Side-chain substitutions in a minibinder for a DUF4375 protein

The target was a DUF4375 domain-containing protein from Bacteria candidate phyla.

Target sequence: MMQLVQEKFGDDTDIDFLNQEAGRLYDIFGDNLVDYFEPMLTEGQKEEFDKLVDQGANQDNLLNYLVDNIPDLETQILQVLVQFREQYLRQQQEA

Starting minibinder sequence: SPESAKEARNMIKFFISETKNKKHKEKAKEILKLFEKVSDSERAQELAPNYMVLIFYFAGGGNSERTVKIISKFLDMLIKELEKIIN

Structure prediction before any mutation:
């Protein structure tokens, strides 16, 4: 995510801001992935997924569950990123 | 744009230098080779950074067997996309 932040703000931007912004984007993108793919789960899969969340599974473990249980998820992850990147770069880009 | 192509190339080179997985390194070297053939393509300049961001996202999650597999899939997908642009 730091690459996206550096692309938007440039390398001469305050490093503490860049690190904070990169951490923010990491969390938001992970949440966007979950929000995008959770409705695609069957009822049984959603129960298993919710159990992982309740057990404190990290974002990687949750995404790995989605990868294993949703066909061709990798292509769809790319689409989520493309939309996220466009929204991030365009939304705050000045003319 | 030349800046987008340079940035994409630098992302690919950075992954090659940082990865400790031999299979990922070989795939990323193939990607760099393919990207140089199409670095002027607007399509390649859009695709490569997006795939590399995903690869770095999952690489930050450690070296679990599943993380290694999904990174390999993204590397393979990028190879296929670049080959399409070449053809």
């Amino acid at each position: 995510m730091m690459q996206l932040v550096q692309e938007k703000f440039g390398d001469d931007t305050d490093i503490d801001f860049l690190n904070q912004e990169a951490g923010r984007l990491y969390d938001i993108f992970g949440d966007n992935l979950v929000d995008y793919f959770e409705p695609m789960l069957t009822e049984g899969q959603k129960e298993e997924f919710d159990k992982l969340v309740d057990q404190g599974a990290n974002q990687d473990n949750l995404l790995n569950y989605l990868v294993d249980n949703i066909p061709d998820l990798e292509t769809q992850i790319l689409q989520v990123l493309v939309q996220f990147r466009e929204q991030y770069l365009r939304q705050q880009q000045e003319a | 744009s030349p800046e987008s192509a340079k940035e994409a190339r630098n992302m690919i080179k950075f992954f090659i230098s940082e990865t400790k997985n031999k299979k990922h390194k070989e795939k990323a070297k193939e990607i760099l080779k393919l990207f140089e053939k199409v670095s002027d393509s607007e399509r390649a300049q859009e695709l490569a950074p997006n795939y590399m961001v995903l690869i770095f996202y999952f690489a930050g999650g450690g070296n679990s067997e599943r993380t290694v597999k999904i990174i390999s899939k993204f590397l393979d997908m990028l190879i296929k996309e670049l080959e399409k642009i070449i053809n």

Every structure and binding outcome described here was predicted by computer rather than measured.

The first design changed the binder's phenylalanine 56 to threonine, in helix 3, where the ring had rested against the target's Gln3. Predicted binding was essentially unchanged, and the starting design remained the parent sequence, the one to build on and compare against. Thr56 made no lasting contact with the target, which suggested that the ring had contributed little.

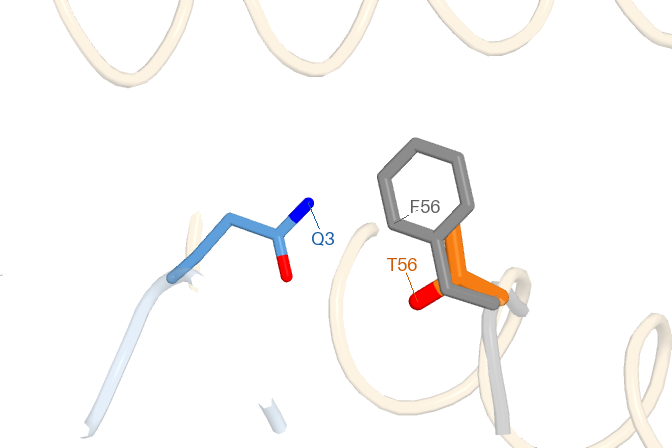
Phenylalanine 56 to threonine near target Gln3, with the old side chain in gray, the new one in orange and the target in blue. In every panel, a dashed line is a polar contact in that particular model; the description keeps to bonds found in a majority of the models.

In helix 1, the next substitution was glutamate 7 to arginine. The glutamate had sat close to another negative charge, the target's own Glu7. This was predicted to improve binding, and the design became the parent sequence. Arg7 lay against target Glu7 and formed a salt bridge with target Asp11. Turning repulsion into attraction probably outweighed the loss of a hydrogen bond from binder Tyr57 to target Gln59.

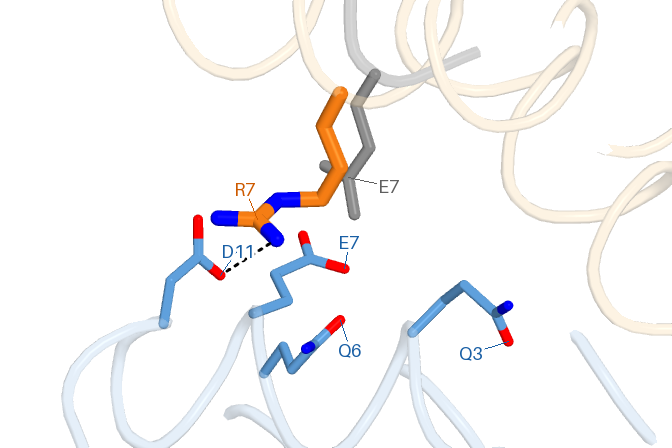
Glutamate 7 to arginine, with target Gln3, Gln6, Glu7 and Asp11.

Then came glycine 61 to lysine, at a helix 3 position that had only grazed the target's Tyr26. Binding was predicted to improve greatly, so Lys61 joined Arg7 in the parent sequence. The lysine made a hydrogen bond to target Tyr26 and a salt bridge with target Asp60, although binder Tyr57 lost contact with target Leu63. The long, positive side chain likely helped by reaching polar partners that glycine could not.

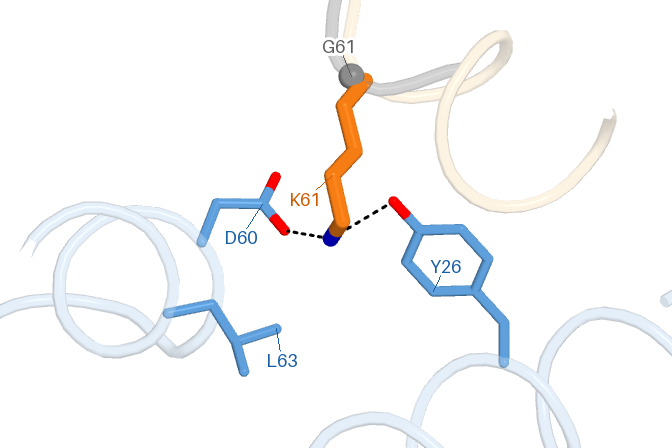
Glycine 61 to lysine, with target Tyr26, Asp60 and Leu63.

In helix 4, isoleucine 70 to leucine reshaped a side chain that leaned on the target's Glu74. The substitution had little predicted effect on binding and was not kept. Leu70 touched the same glutamate, so the position appeared to accept either branching pattern.

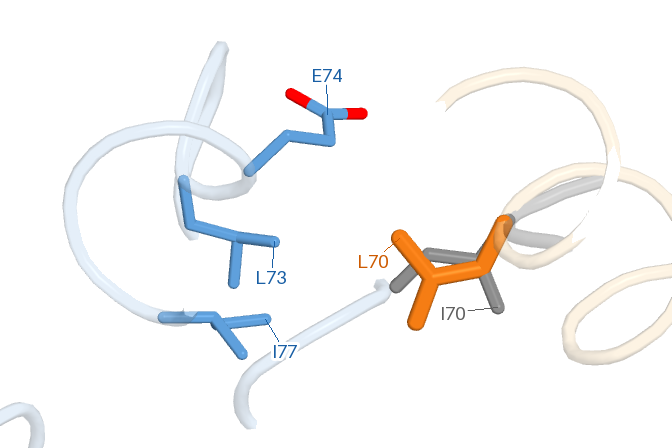
Isoleucine 70 to leucine, with target Leu73, Glu74 and Ile77.

One turn along that helix, phenylalanine 74 to isoleucine replaced a ring that lay against the target's Glu74 and Ile77. It was predicted to impair binding severely and was discarded. The binder could no longer be placed reliably on the target, leaving no new contacts to interpret. A shorter side chain may have been unable to fill the space of the broad ring.

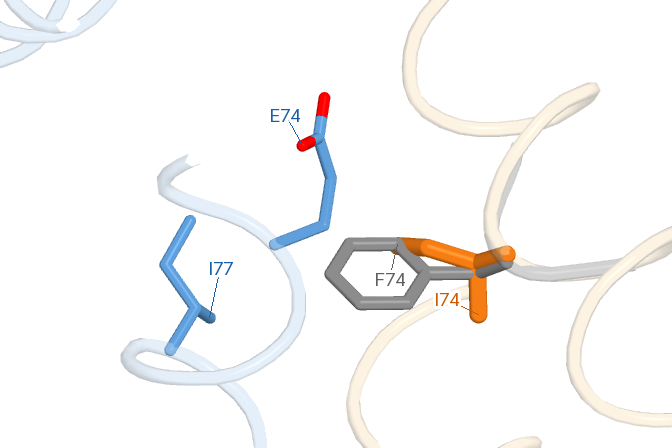
Phenylalanine 74 to isoleucine, overlaid on the parent's pose, with target Glu74 and Ile77.

Phenylalanine 58 to tyrosine added a hydroxyl to a helix 3 ring in contact with the target's Ile77. Predicted binding was strongly impaired, and the parent sequence kept its phenylalanine. No dependable bound arrangement emerged. One possibility was that the hydroxyl found neither room nor a hydrogen-bond partner in this nonpolar spot.

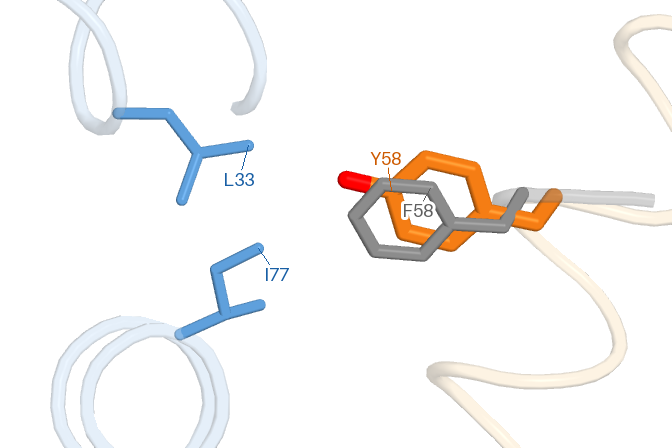
Phenylalanine 58 to tyrosine, with target Leu33 and Ile77.

Next door, tyrosine 57 to arginine exchanged a ring nestled among the target's Met1, Tyr26, Phe29 and Leu33. The design was predicted to impair binding greatly and was set aside. Its position on the target was uncertain, but a flexible, charged side chain was plausibly a poor match for that largely hydrophobic cluster.

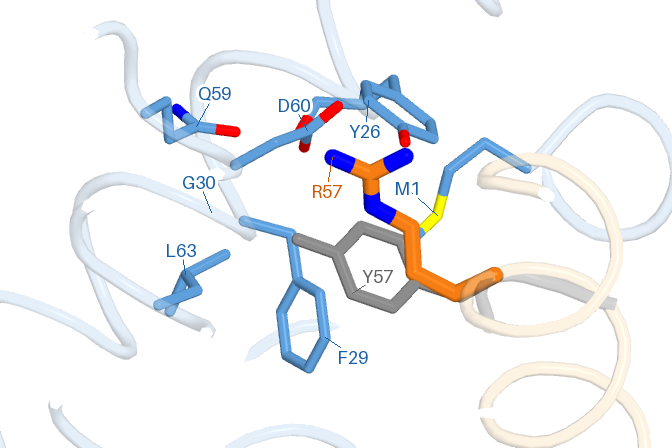
Tyrosine 57 to arginine, overlaid on the parent's pose, with target residues including Met1, Tyr26 and Phe29.

Another helix 3 design changed leucine 54 to methionine. The leucine had fitted between the target's Phe29, Ile77, Leu78 and Leu81. The prediction was for much weaker binding, and the substitution was dropped. Met54 lost target Leu78 while keeping the other partners. Elsewhere, binder Lys61 and Ile70 gained packing against target Asp60 and Val67, while binder Arg7 and Met77 lost theirs against target Glu7 and Glu74. The unbranched chain probably fitted the patch less well and shifted the interface.

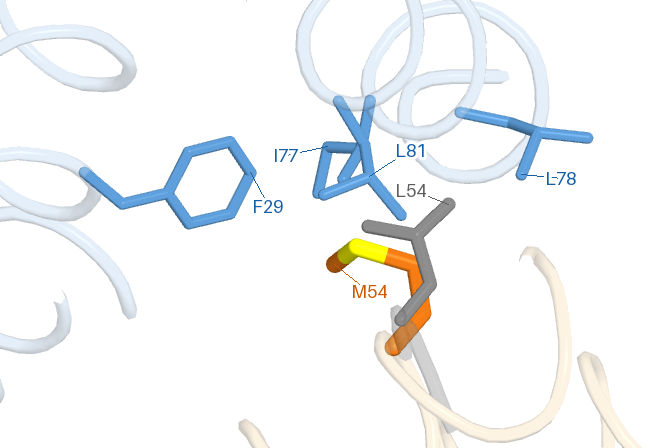
Leucine 54 to methionine, with target Phe29, Ile77, Leu78 and Leu81.

Leucine 54 to valine put a smaller side chain into the same patch. This too was predicted to impair binding sharply, so leucine stayed. Val54 touched the target's Ile77, Leu78 and Leu81 but not Phe29, apparently lacking the reach. Binder Arg66 also lost a hydrogen bond to target Asn64, and new contacts from binder Ile70 and Phe74 to target Val67 and Leu78 did not seem to compensate.

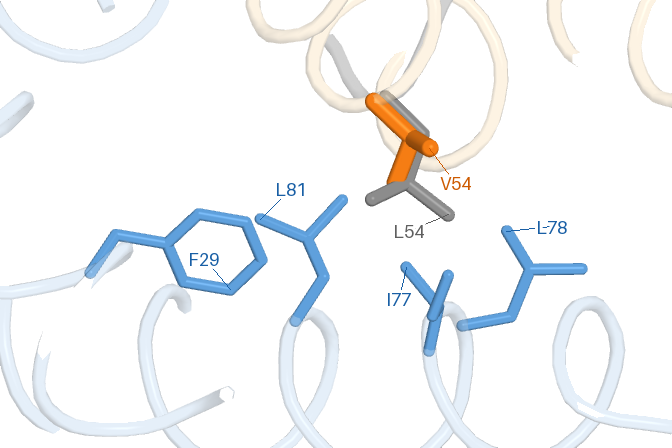
Leucine 54 to valine, with target Phe29, Ile77, Leu78 and Leu81.

Back in helix 4, methionine 77 to histidine altered a residue that lay along the target's Glu74. Binding was predicted to be heavily impaired, and the parent sequence stood. His77 merely brushed target Thr75. Binder Ile70 picked up target Val67, but the hydrogen bonds from binder Lys61 and Arg66 to target Tyr26 and Asn64 disappeared. A stiff, polar ring probably could not follow the surface as methionine had.

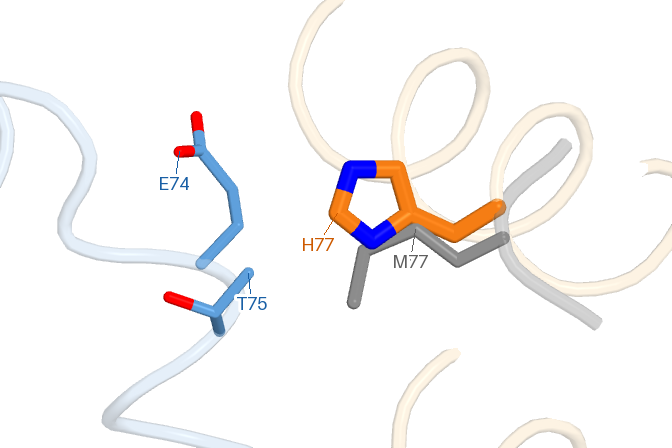
Methionine 77 to histidine, with target Glu74 and Thr75.

Tyrosine 51 to glycine removed a helix 3 side chain that rested on the target's Leu78. It was predicted to impair binding by a wide margin and was not carried forward. The modelled complex was too uncertain to read. Glycine may have both left the target's leucine uncovered and made the binder's helix less stable.

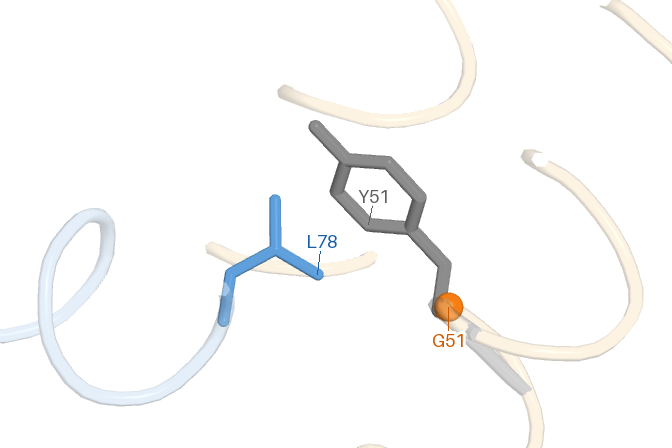
Tyrosine 51 to glycine, overlaid on the parent's pose, with target Leu78.

Phenylalanine 74 to methionine revisited the helix 4 ring beside the target's Glu74 and Ile77. Predicted binding fell steeply, and phenylalanine was retained. Met74 made only glancing contact with target Ile77. Binder Lys61 and Arg66 lost their hydrogen bonds to target Tyr26 and Asn64, although a backbone hydrogen bond appeared between binder Tyr57 and target Tyr26, along with packing on target Asp60 and Val67. Together with the isoleucine result, this suggested that the position needed the ring's size and shape as well as its hydrophobicity.

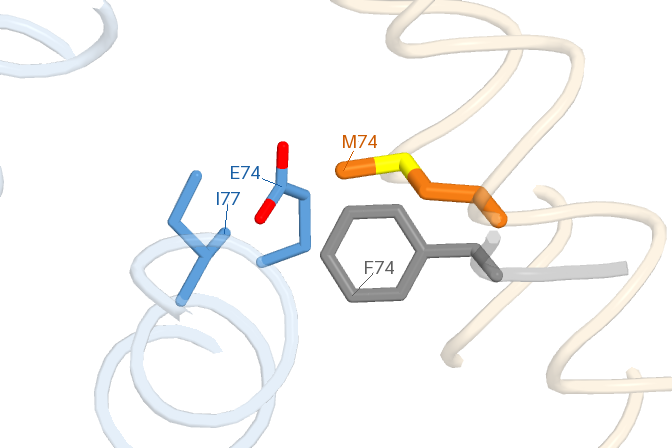
Phenylalanine 74 to methionine, with target Glu74 and Ile77.

The next design changed arginine 66 to threonine in helix 4. The arginine had touched the target's Asn64 and Val67, with a hydrogen bond to the former and a salt bridge to target Asp68. Binding was predicted to stay about the same, and the parent sequence was left alone. Thr66 sat against target Val67 and Asp68 and hydrogen-bonded to the aspartate, while binder Ile70 also met Val67. One set of interactions seemed to stand in for the other.

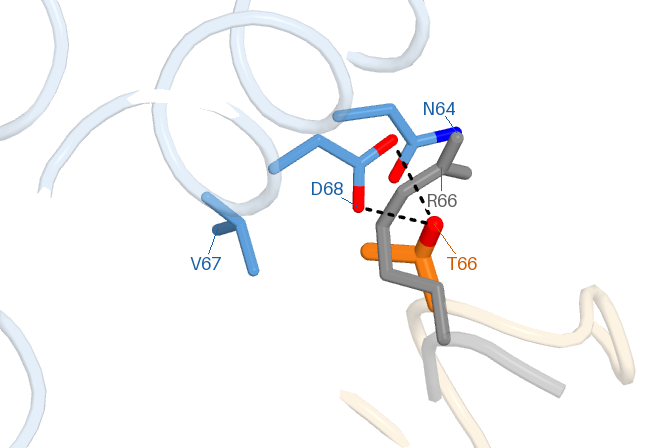
Arginine 66 to threonine, with target Asn64, Val67 and Asp68.

Asparagine 50 to phenylalanine replaced a helix 3 residue that contacted the target's Val82 and hydrogen-bonded to its Arg85. The substitution was predicted to impair binding severely and was rejected. The binder had no reliable placement. Phenylalanine's side chain could not supply such a hydrogen bond, and its bulk may also have crowded the site.

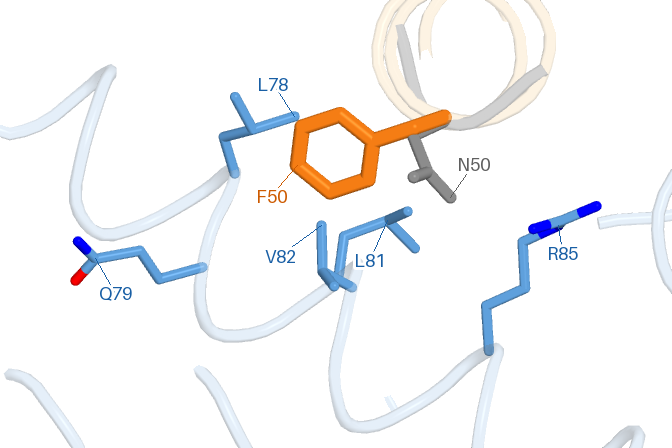
Asparagine 50 to phenylalanine, overlaid on the parent's pose, with target residues including Val82 and Arg85.

One residue earlier in helix 3, proline 49 to isoleucine changed a side chain that scarcely reached the target's Arg85. This design was predicted to improve binding and became the parent sequence. Ile49 settled against that arginine. Binder Glu46 also formed a salt bridge with it and was no longer close to the like charge of target Glu86. The gain may have come from better packing and charge pairing, perhaps helped by removing proline's constraint on the backbone.

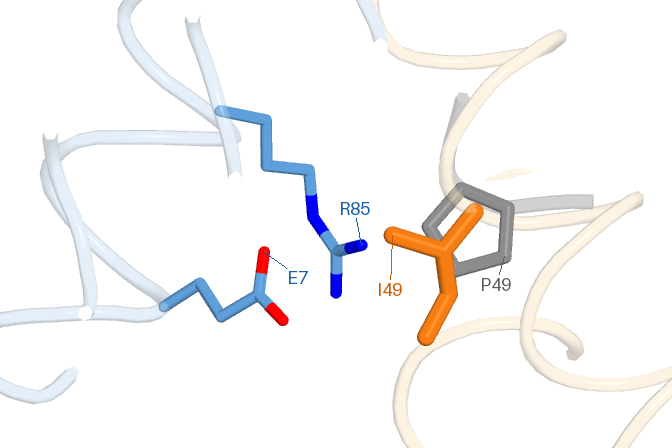
Proline 49 to isoleucine, with target Glu7 and Arg85.

On this new parent, leucine 54 to tryptophan enlarged the side chain surrounded by the target's Phe29, Ile77, Leu78 and Leu81. A large loss of binding was predicted, and leucine was kept. No trustworthy complex resulted. The double ring was probably too big, consistent with a closely fitted site that had also disfavored methionine and valine.

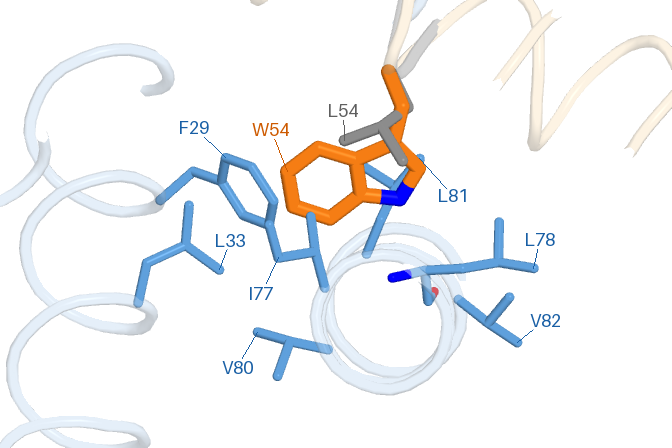
Leucine 54 to tryptophan, overlaid on the parent's pose, with target residues including Phe29, Ile77, Leu78 and Leu81.

Tyrosine 51 to aspartate swapped the ring on the target's Leu78 for a short acidic group. It was predicted to impair binding greatly and was not adopted. Where the binder would sit was unclear, though a charged group was unlikely to replace the ring's nonpolar contact with leucine.

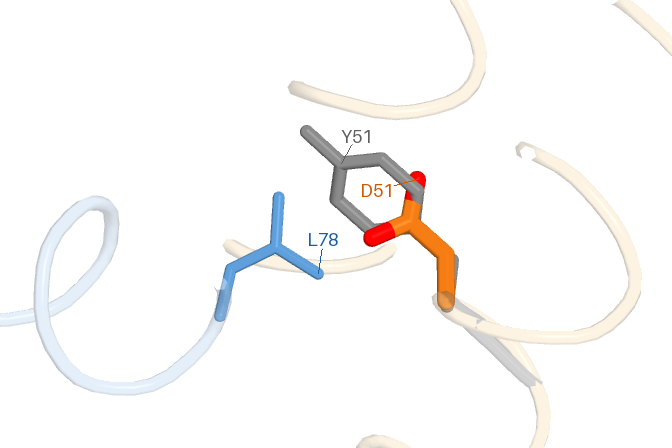
Tyrosine 51 to aspartate, overlaid on the parent's pose, with target Leu78.

Tyrosine 51 to glutamine put a neutral amide in place of the same ring on target Leu78. Predicted binding was again strongly impaired, so tyrosine remained. This design also lacked a well-defined bound position. Because glutamine is uncharged and suits helices, loss of the ring's packing was the simplest explanation shared with glycine and aspartate.

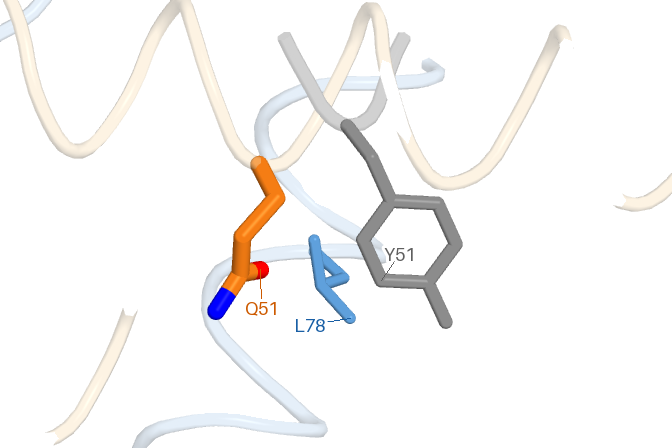
Tyrosine 51 to glutamine, with target Leu78.

The best design overall combined glutamate 7 to arginine, glycine 61 to lysine and proline 49 to isoleucine. It was predicted to bind far better than the starting design, and its interface was modelled with confidence.

Final sequence: SPESAKRARNMIKFFISETKNKKHKEKAKEILKLFEKVSDSERAQELAINYMVLIFYFAGKGNSERTVKIISKFLDMLIKELEKIIN

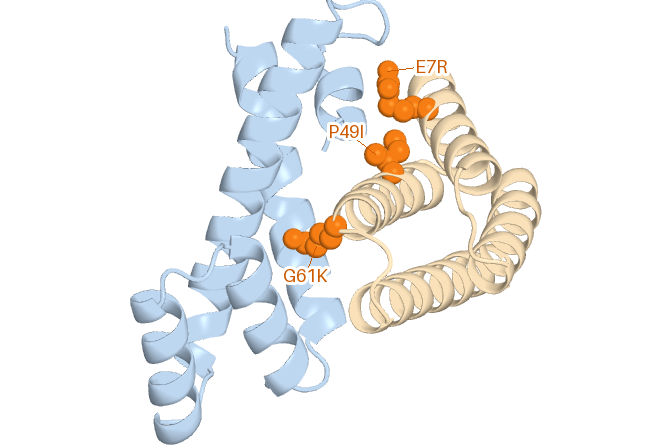
The whole final complex, with the target in pale blue, the binder in pale orange and the side chains that differ from the start as orange spheres.

Against this target, the predictions favored a closely fitted hydrophobic core on binder helices 3 and 4. Leucine suited binder position 54, among target Phe29, Ile77, Leu78 and Leu81, better than smaller, larger or unbranched alternatives. Around it, the preferred binder residues were Tyr51 on target Leu78, Tyr57 in the cluster around target Tyr26 and Phe29, Phe58 and Phe74 on target Ile77, and Met77 along target Glu74.

Beyond that core, the predictions favored complementary polar groups: binder Arg7 near target Glu7 and Asp11, and binder Lys61 reaching target Tyr26 and Asp60. The target's Arg85 was best served by the binder's acidic Glu46, nonpolar Ile49 and hydrogen-bonding Asn50. Binder positions 56, 66 and 70 each tolerated the one alternative tried. The binder changes to avoid, by these predictions, were removing the rings at 51, 57 or 74, reshaping Leu54, adding polarity at 58 or 77, putting a bulky ring at 50, and placing an acid at 7 beside the target's own negative charges.